The starting design was a nanobody (VHH) directed at a PqqD family protein.

Target sequence: MKIKKGFILKSVSDKFIVVPVGEEAVNFNGLMTLNKSGKLLFEALQQESTIESLTELVMEKYEIDQRTAKLDVESFVKKLKDKQIIE

Starting nanobody: QVQLVESGGGSVQAGGSLRLSCAASGTTLINYATGWFRQAPGKEREGVAALNDGGTTAYYADSVKGRFTVSLDNAKNTVYLQMNSLKPEDTALYYCAAAQFPVFPLLRSDEFLYWGQGTQVTVSA

Computed backbone of the complex, before any changes:
């Protein structure tokens, strides 16, 4: 799974906004604002990724057990899928 | 716009209980990580308790484990902090906060995007 071409991140103050561009700007409804952890995962998803690779990334950066990290990564990916941001 | 409004603060004697409420508008909190933070005069803001998005997993600071309980009432779109066995060191301004995504791993204030204005809790000896 990977971020679609039509989405970029823009830093605004302490937040990161997913900005639809091109054809995605026509169809995308609503803003998605990421915290630092969401930015980490979004940037990793610029390359082809799996739940496992993202879980390992989170565990590498944070003091968190694998079960909790996997559940949180799955929840984040579901939100991106629901907004049609990833393919 | 997401707005968070805290209530339920007040003064109690040590050993007492209070329940803080954080009502949200402009969003549905079950889709957000939510948390409670506190700041005493002259100290840094510290995380107290948080729920992941979905409200299935709670996190607590060691100083409040066994005494405080965070919960979500999805029907009222309100997150609560039940504070039992209060101590003078719990005296602080308590803030509700929310983020649309999981907060890794613990009670990190810089991961939260939306904040209430706070409610004062004062615990006298």
């Amino acid at each position: 799974m990977k971020i679609k071409k039509g989405f970029i991140l823009k830093s605004v103050s302490d937040k990161f906004i997913v900005v639809p561009v091109g054809e995605e700007a026509v169809n995308f409804n609503g803003l998605m604002t990421l915290n630092k952890s969401g930015k980490l995962l979004f940037e990793a998803l610029q390359q082809e990724s799996t739940i496992e690779s993202l879980t390992e990334l989170v565990m590498e950066k944070y003091e968190i057990d694998q079960r909790t990290a996997k559940l949180d990564v799955e929840s984040f990916v579901k939100k991106l899928k629901d907004k049609q941001i990833i393919e | 716009q997401v707005q968070l409004v805290e209530s339920g603060g007040g003064s109690v004697q040590a050993g007492g209980s209070l329940r803080l409420s954080c009502a949200a508008s402009g969003t549905t909190l079950i889709n957000y990580a939510t948390g409670w933070f506190r700041q005493a005069p002259g100290k840094e803001r510290e995380g107290v308790a948080a729920l992941n998005d979905g409200g299935t997993t709670a996190y607590y600071a060691d100083s409040v484990k066994g005494r405080f309980t965070v919960s979500l009432d999805n029907a009222k779109n309100t997150v609560y902090l039940q504070m039992n066995s209060l101590k003078p060191e719990d005296t602080a301004l308590y803030y509700c906060a929310a983020a649309q995504f999981p907060v890794f791993p613990l009670l990190r204030s810089d991961e939260f995007l939306y904040w209430g204005q706070g409610t004062q809790v004062t615990v006298s000896a």

All structures and binding effects described here were predicted by computation, and none was measured in a laboratory. Residues are numbered sequentially along each chain, not by an antibody scheme.

The nanobody sat on the target mainly through CDR3. Its F101 lay against target M32, L34, F76 and K79, while its F104 occupied a largely helical patch formed by target S37, L41, V58, Y62, I64 and D72. Binder E111 hydrogen-bonded to target N35 and S37, and binder D110 and D53 formed salt bridges with target K36 and K79, respectively. This design was the first incumbent, the best so far, on which edits were made and against which they were judged.

## Design 1: P102L/V103I/F104G/L113D

These CDR3 edits removed the F104 ring and replaced P102, which rested on target D72 and F76, V103, which grazed target N35, and L113, which met target K15, T33 and N35. The design underperformed in silico and had no reliable pose. Losing the ring's hydrophobic packing was a plausible cause, though not an isolated one.

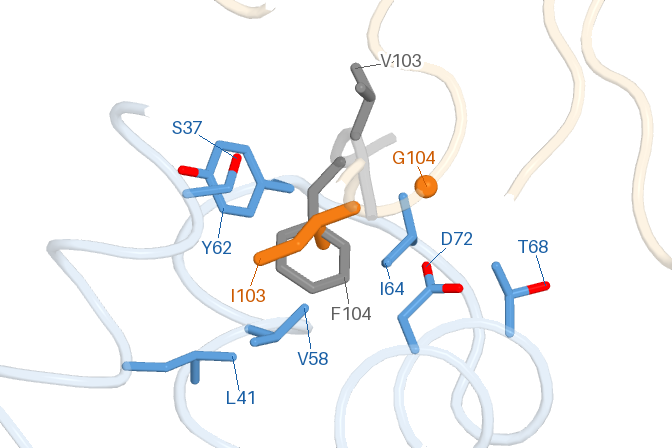
Binder F104G and V103I near target L41, V58 and Y62, with old side chains gray, new ones orange and target residues blue. Throughout, dashed lines are the polar contacts of just the one model drawn; some don't hold up in repeat predictions, and the text doesn't count them.

## Design 2: F104Y

A hydroxyl was added to the binder ring occupying the helical patch. In silico, the result was about level with the incumbent. The tyrosine hydrogen-bonded to target D72 but no longer reached target L41, and binder E111 lost some hydrogen bonding, so gains and losses may have cancelled.

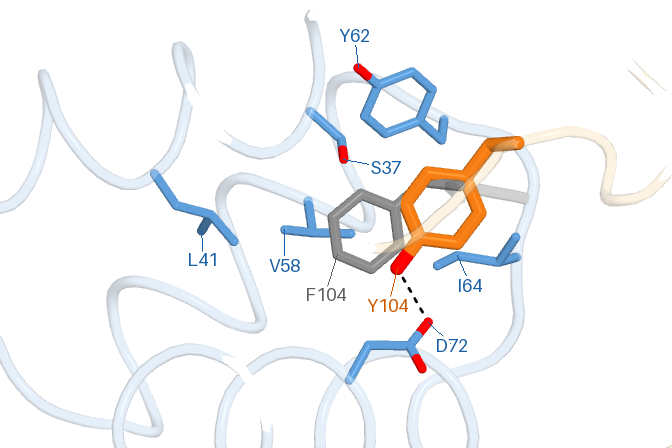
Binder F104Y among target L41, Y62 and D72.

## Design 3: N52K/P105Y/E111N/L113M

Binder N52 had grazed target D72, and binder P105 had leaned on target Y62. They changed together with the binder's E111 and L113, both beside target N35. This combination underperformed in silico. It could not be placed with confidence, leaving the loss of the glutamate's hydrogen bonds as one suspect among several.

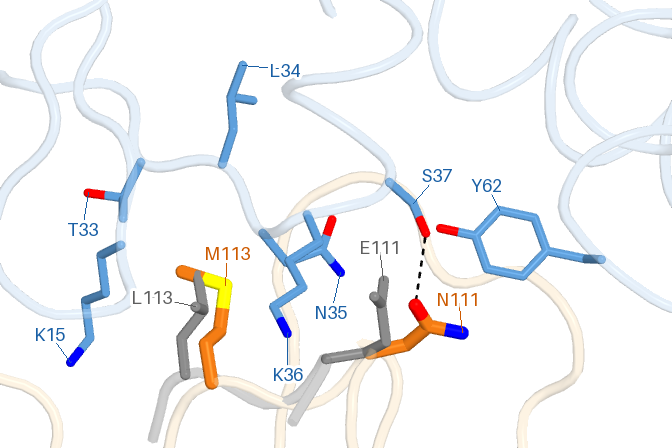
Binder L113M and E111N beside target T33, N35 and S37.

## Design 4: N52R/D53Y/A99L/F101Y

Binder N52 and A99 had only brushed target D72 and N35, respectively. Binder D53 had bonded to target S75 and K79 while lying near the like-charged D72, and binder F101 had covered the patch around target F76. The design roughly matched the incumbent in silico and was not kept.

The arginine formed a salt bridge with target D72, the leucine met target N35, and binder Y101 preserved the ring's contacts. Binder Y53 held target S75 but gave up the salt bridge, perhaps offsetting the gains.

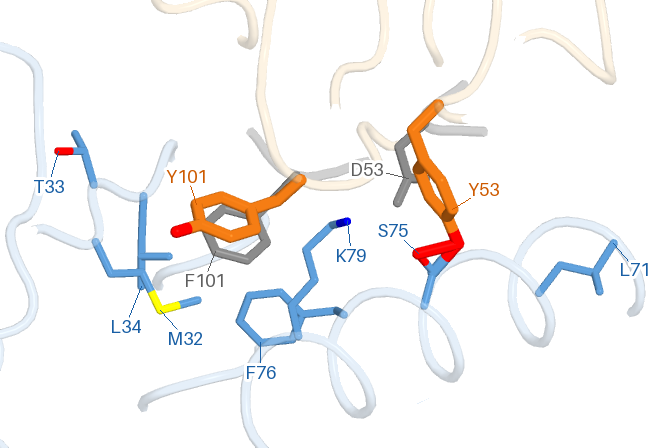
Binder F101Y and D53Y against target M32, S75, F76 and K79.

## Design 5: N31L/N52F/Y59F/L113Y

Binder N31 had skimmed target K79, binder N52 and Y59 had skimmed target D72, and binder L113 had lain on target K15, T33 and N35. The variant underperformed in silico, with no dependable pose. Greasier side chains may have suited these polar surroundings poorly, but no single edit could be blamed.

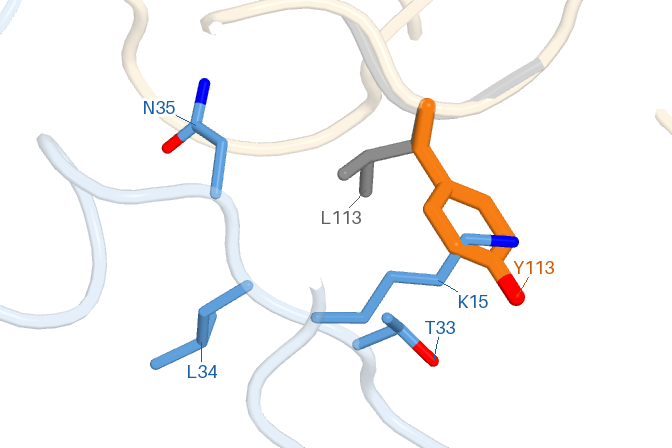
Binder L113Y near target K15, T33 and N35, with the variant laid onto the earlier design's pose.

## Design 6: P105H

Histidine replaced the binder proline that leaned on target Y62. Performance in silico was essentially unchanged. The histidine found no lasting contact and binder E111 lost some hydrogen bonding, suggesting that the proline's packing was dispensable.

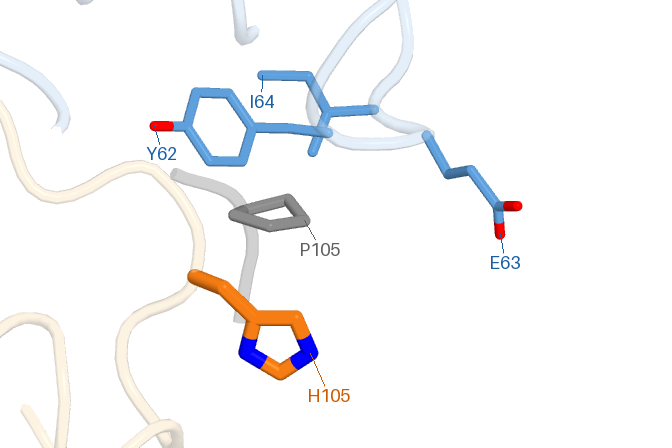
Binder P105H near target Y62, E63 and I64.

## Design 7: Y114L

Binder Y114, at the end of CDR3, had made only glancing contact with target K15 and T33. With leucine there, the design outperformed the start in silico and became the incumbent.

The leucine itself had no stable contact. Elsewhere, binder N52 and T57 gained hydrogen bonds to target D72 and T68, respectively, and binder T56 met target L71, while binder L113 left target N35. The benefit may therefore have been indirect, through closer seating of CDR2.

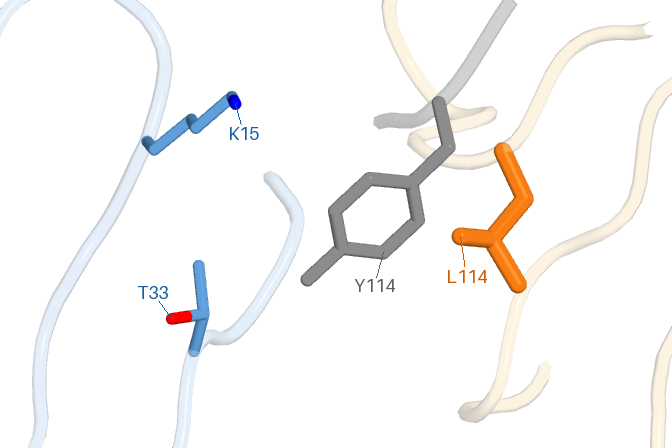
Binder Y114L near target K15 and T33.

## Design 8: Q100E/F104M/P105G/L106G

In the binder's CDR3, Q100 had bonded through its backbone to target K79, F104 had filled the helical patch, P105 had touched target Y62, and L106 had lacked a steady partner. The set outperformed the incumbent in silico and was carried forward.

Binder E100 added a hydrogen bond to the backbone of target T33, and the methionine retained most of the ring's packing. Target D72 gained hydrogen bonds from binder Y59 and the backbone of binder G105, with binder G106 barely in reach. Binder D53 lost its polar bonds to target S75 and K79. Unlike proline, glycine has a backbone NH to offer a carboxylate, which may have helped, although the edits were not separated.

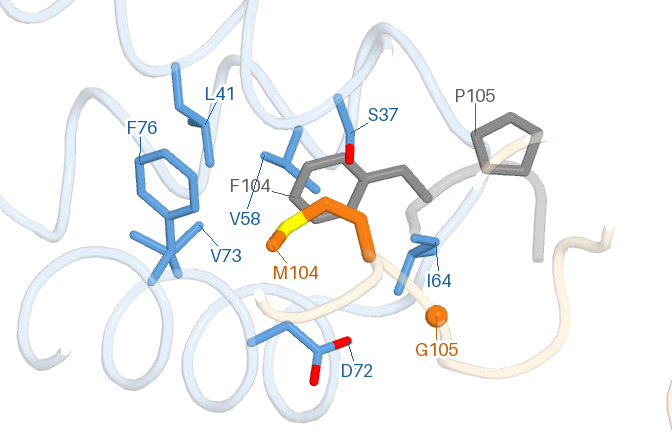
Binder F104M and P105G against target L41, V58 and D72.

## Design 9: L114Y

Tyrosine returned in place of binder L114, which had no steady contact. The design came out about even in silico, so the incumbent stood. The ring again grazed target K15 and T33, with small contact changes elsewhere. Leucine's earlier advantage apparently depended on the surrounding loop.

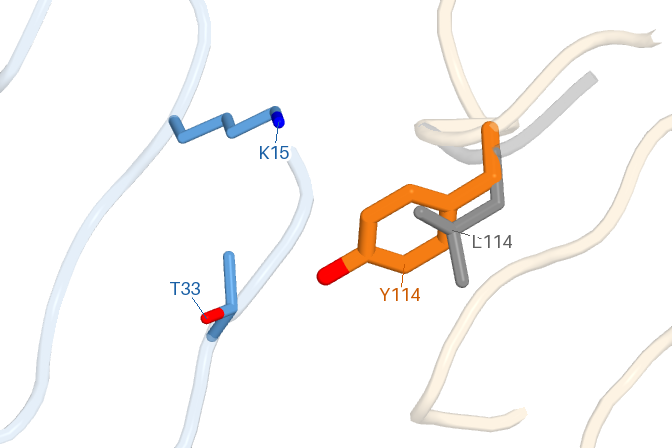
Binder L114Y near target K15 and T33.

## Design 10: N31D/L107I/L113N/L114Y

Binder N31 in CDR1 had a backbone hydrogen bond to target K79, binder L113 lay on target T33 and N35, and binder L107 and L114 had no regular partners. Together the edits outperformed the incumbent in silico, and all were kept.

The aspartate preserved the backbone bond, and the asparagine still touched target T33. Binder F101 gained packing on target T33 and a backbone hydrogen bond to target N35, while binder Y59 settled against target T68. An acid near a lysine and a polar residue at a polar edge were plausible benefits, but neither was tested alone.

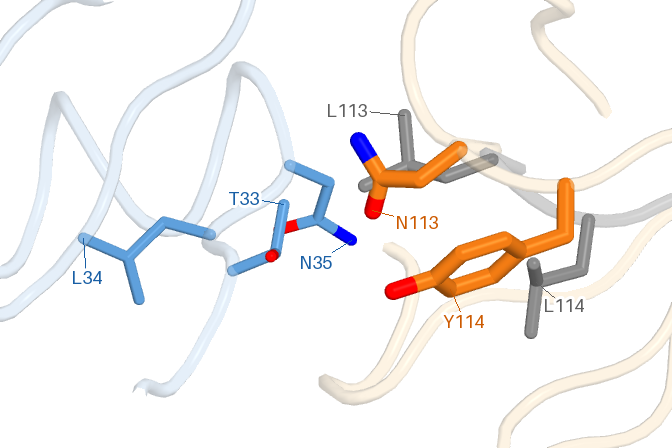
Binder L113N and L114Y beside target T33, L34 and N35.

## Design 11: N52K

Lysine replaced the CDR2 asparagine that hydrogen-bonded to target D72. It underperformed in silico. A salt bridge to that aspartate formed, but binder Y59 lost its own hydrogen bond there and its packing on target T68. The new charge pair seemingly cost more in neighboring contacts than it supplied.

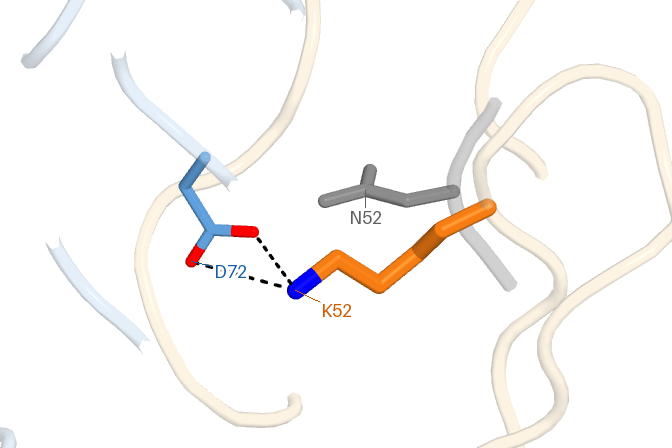
Binder N52K facing target D72.

## Design 12: F101L

Binder F101 now spanned target M32, T33, L34, F76, K79 and L80. The leucine variant underperformed in silico. It kept the backbone bond to target N35 but no longer reached target T33 or L80, suggesting that a smaller hydrophobic side chain covered this surface less well than a ring.

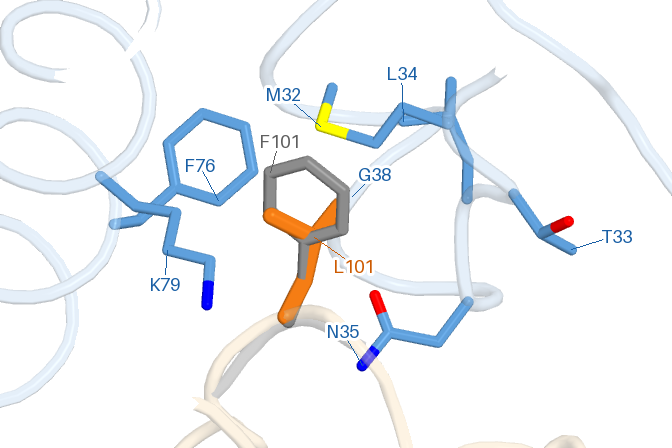
Binder F101L against target M32, T33, L34 and F76.

## Design 13: E111S

Binder E111 had packed against target N35 and S37, hydrogen-bonding to the S37 side chain and the backbone of target K36 and S37. Serine underperformed by a wide margin in silico. Only the bond from its own backbone to target N35 survived. The glutamate probably capped the start of the target helix, where exposed NH groups favor a carboxylate, a job for which serine was too short and uncharged.

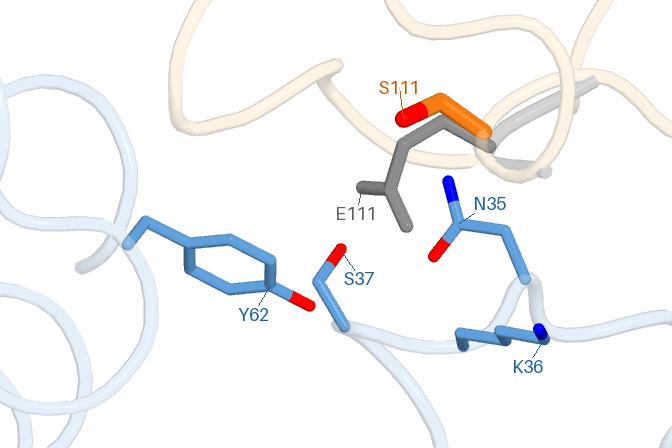
Binder E111S beside target N35, K36 and S37.

## Design 14: V103A/E111D/N113T/Y114S

The binder's E111 was shortened but stayed acidic. Also changed were its V103, which grazed target N35 and D72, and its N113 and Y114, both beside target T33. In silico, the design underperformed the incumbent.

The aspartate kept the bonds to target S37 but missed the backbone of target K36, and binder D110 lost its salt bridge. The threonine shifted to target N35, while the alanine and serine made little or no contact. Shorter reach at the helix start may have contributed.

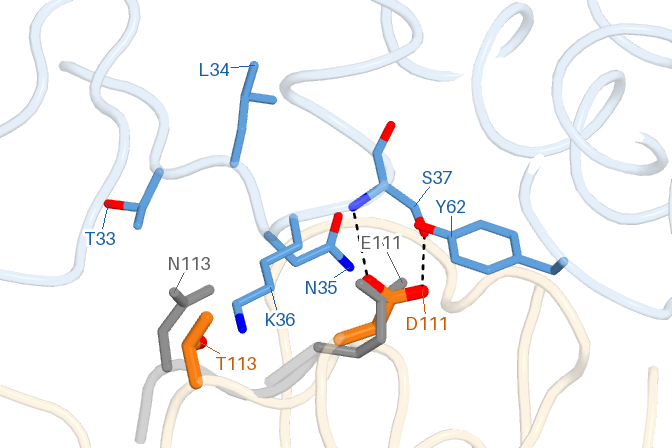
Binder E111D and N113T near target T33, N35, K36 and S37.

## Design 15: F101P

Proline replaced the binder ring lying across target M32, L34, F76 and their neighbors. The design underperformed heavily in silico. The pose shifted, and the proline held only a backbone hydrogen bond with target N35. Despite some new CDR3 contacts, binder D31 and N52 lost their bonds to target K79 and D72. The missing ring and the constrained backbone probably both mattered.

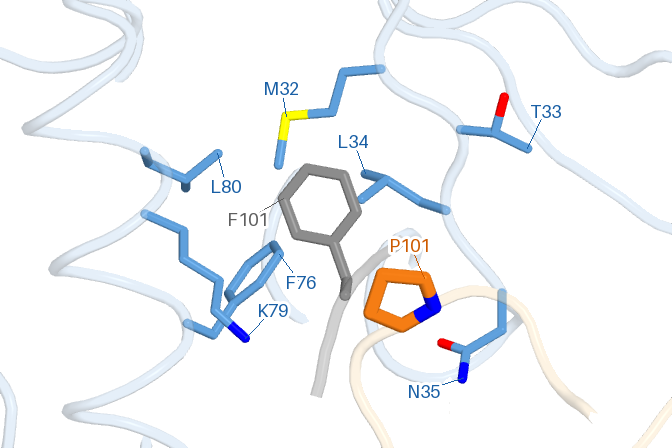
Binder F101P against target M32, L34, F76 and L80.

## Design 16: D53P/Y59W/E111L/N113K

In the incumbent, binder D53 bonded to target S75, binder Y59 to target D72 and binder E111 to the helix start, while binder N113 touched target T33. Replacing them produced a design that greatly underperformed in silico and lacked a trustworthy pose. Leucine cannot cap a helix with its side chain, a likely problem given E111S, though the other edits may have added to it.

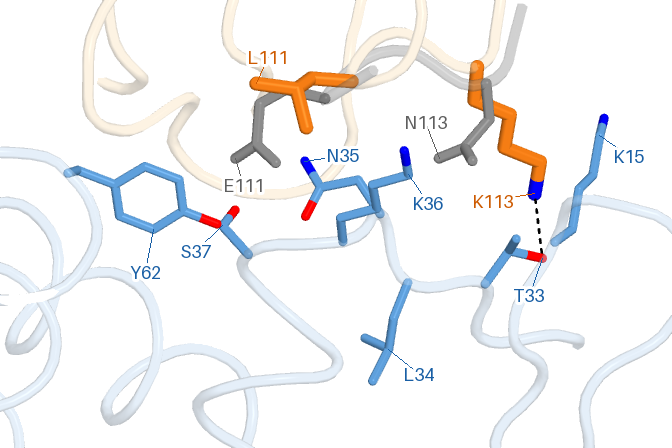
Binder E111L and N113K near target T33, N35, K36 and S37.

## Design 17: E100Q/V103I/M104G/N113D

Binder M104 had packed against target S37, L41, V58, Y62, D72 and V73. Binder E100 and N113 had contacted target T33, and binder V103 had been marginal. The variant underperformed severely in silico. No pose was convincing, but glycine would be expected to leave the helical patch unfilled.

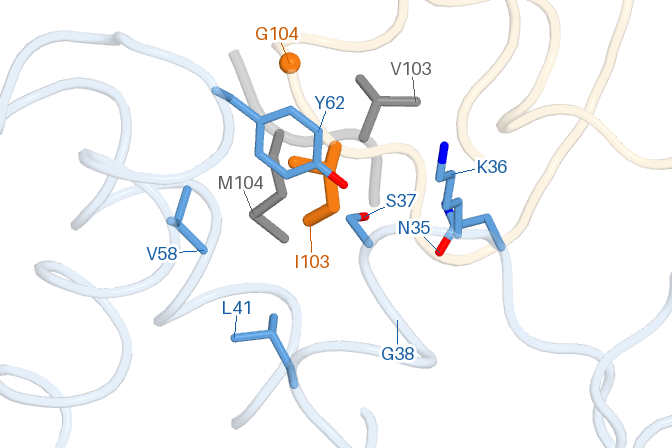
Binder M104G and V103I near target S37, L41, V58 and Y62, with the variant laid onto the earlier design's pose.

## Design 18: D31N/M104G/G105P/N113D

M104G and N113D were paired here with edits to binder D31 and G105, whose backbones bonded to target K79 and D72, respectively. This design, too, underperformed by a large margin in silico, and its placement was uncertain. Beyond the emptied patch, proline probably removed the backbone donor to target D72, though the individual costs were unresolved.

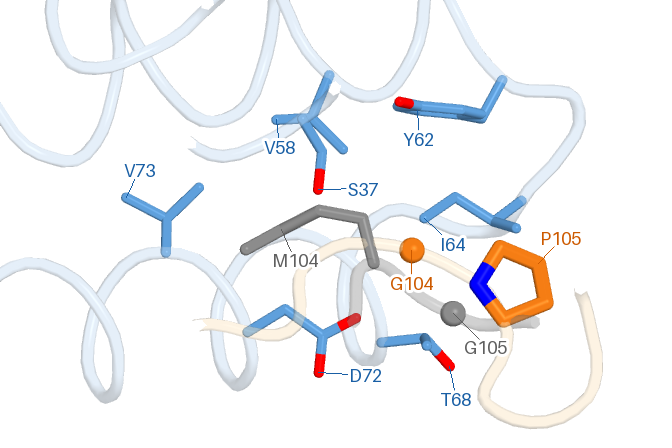
Binder M104G and G105P near target V58, Y62 and D72.

## The best design and what the target favors

Design 10 was the best overall and far outperformed the start in silico, with a confidently predicted interface. Its net edits were N31D/Q100E/F104M/P105G/L106G/L107I/L113N, position 114 having returned to tyrosine.

Final nanobody: QVQLVESGGGSVQAGGSLRLSCAASGTTLIDYATGWFRQAPGKEREGVAALNDGGTTAYYADSVKGRFTVSLDNAKNTVYLQMNSLKPEDTALYYCAAAEFPVMGGIRSDEFNYWGQGTQVTVSA

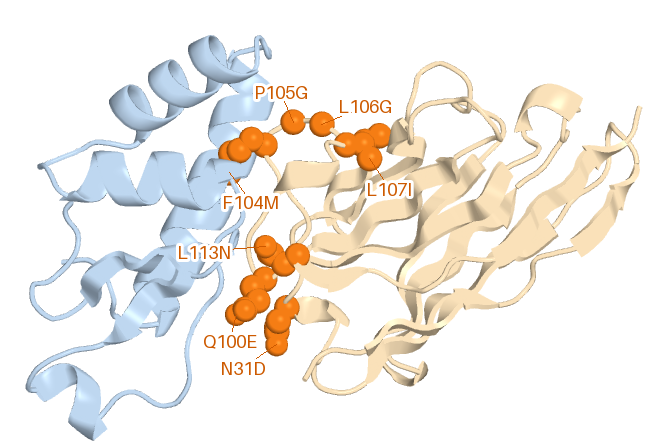
The final complex, with the target pale blue, the binder pale orange and side chains that differ from the start as orange spheres.

The predictions favored an interface carried by binder positions 101, 104 and 111. Single edits gave the clearest support for an aromatic ring at 101, over target M32, L34 and F76, and a glutamate at 111, reaching target K36 and S37. Binder position 104 suited a large hydrophobic side chain against target V58 and Y62, with phenylalanine, tyrosine and methionine all accommodated. Every design with glycine there underperformed, although each carried other edits.

Around target D72, the favored arrangement was neutral hydrogen bonding from binder N52, Y59 and the G105 backbone, and designs that added a salt bridge there brought no predicted gain. On the binder, the predictions argued against shrinking 101, stripping the side chain from 104, shortening or neutralizing 111, and placing lysine at 52.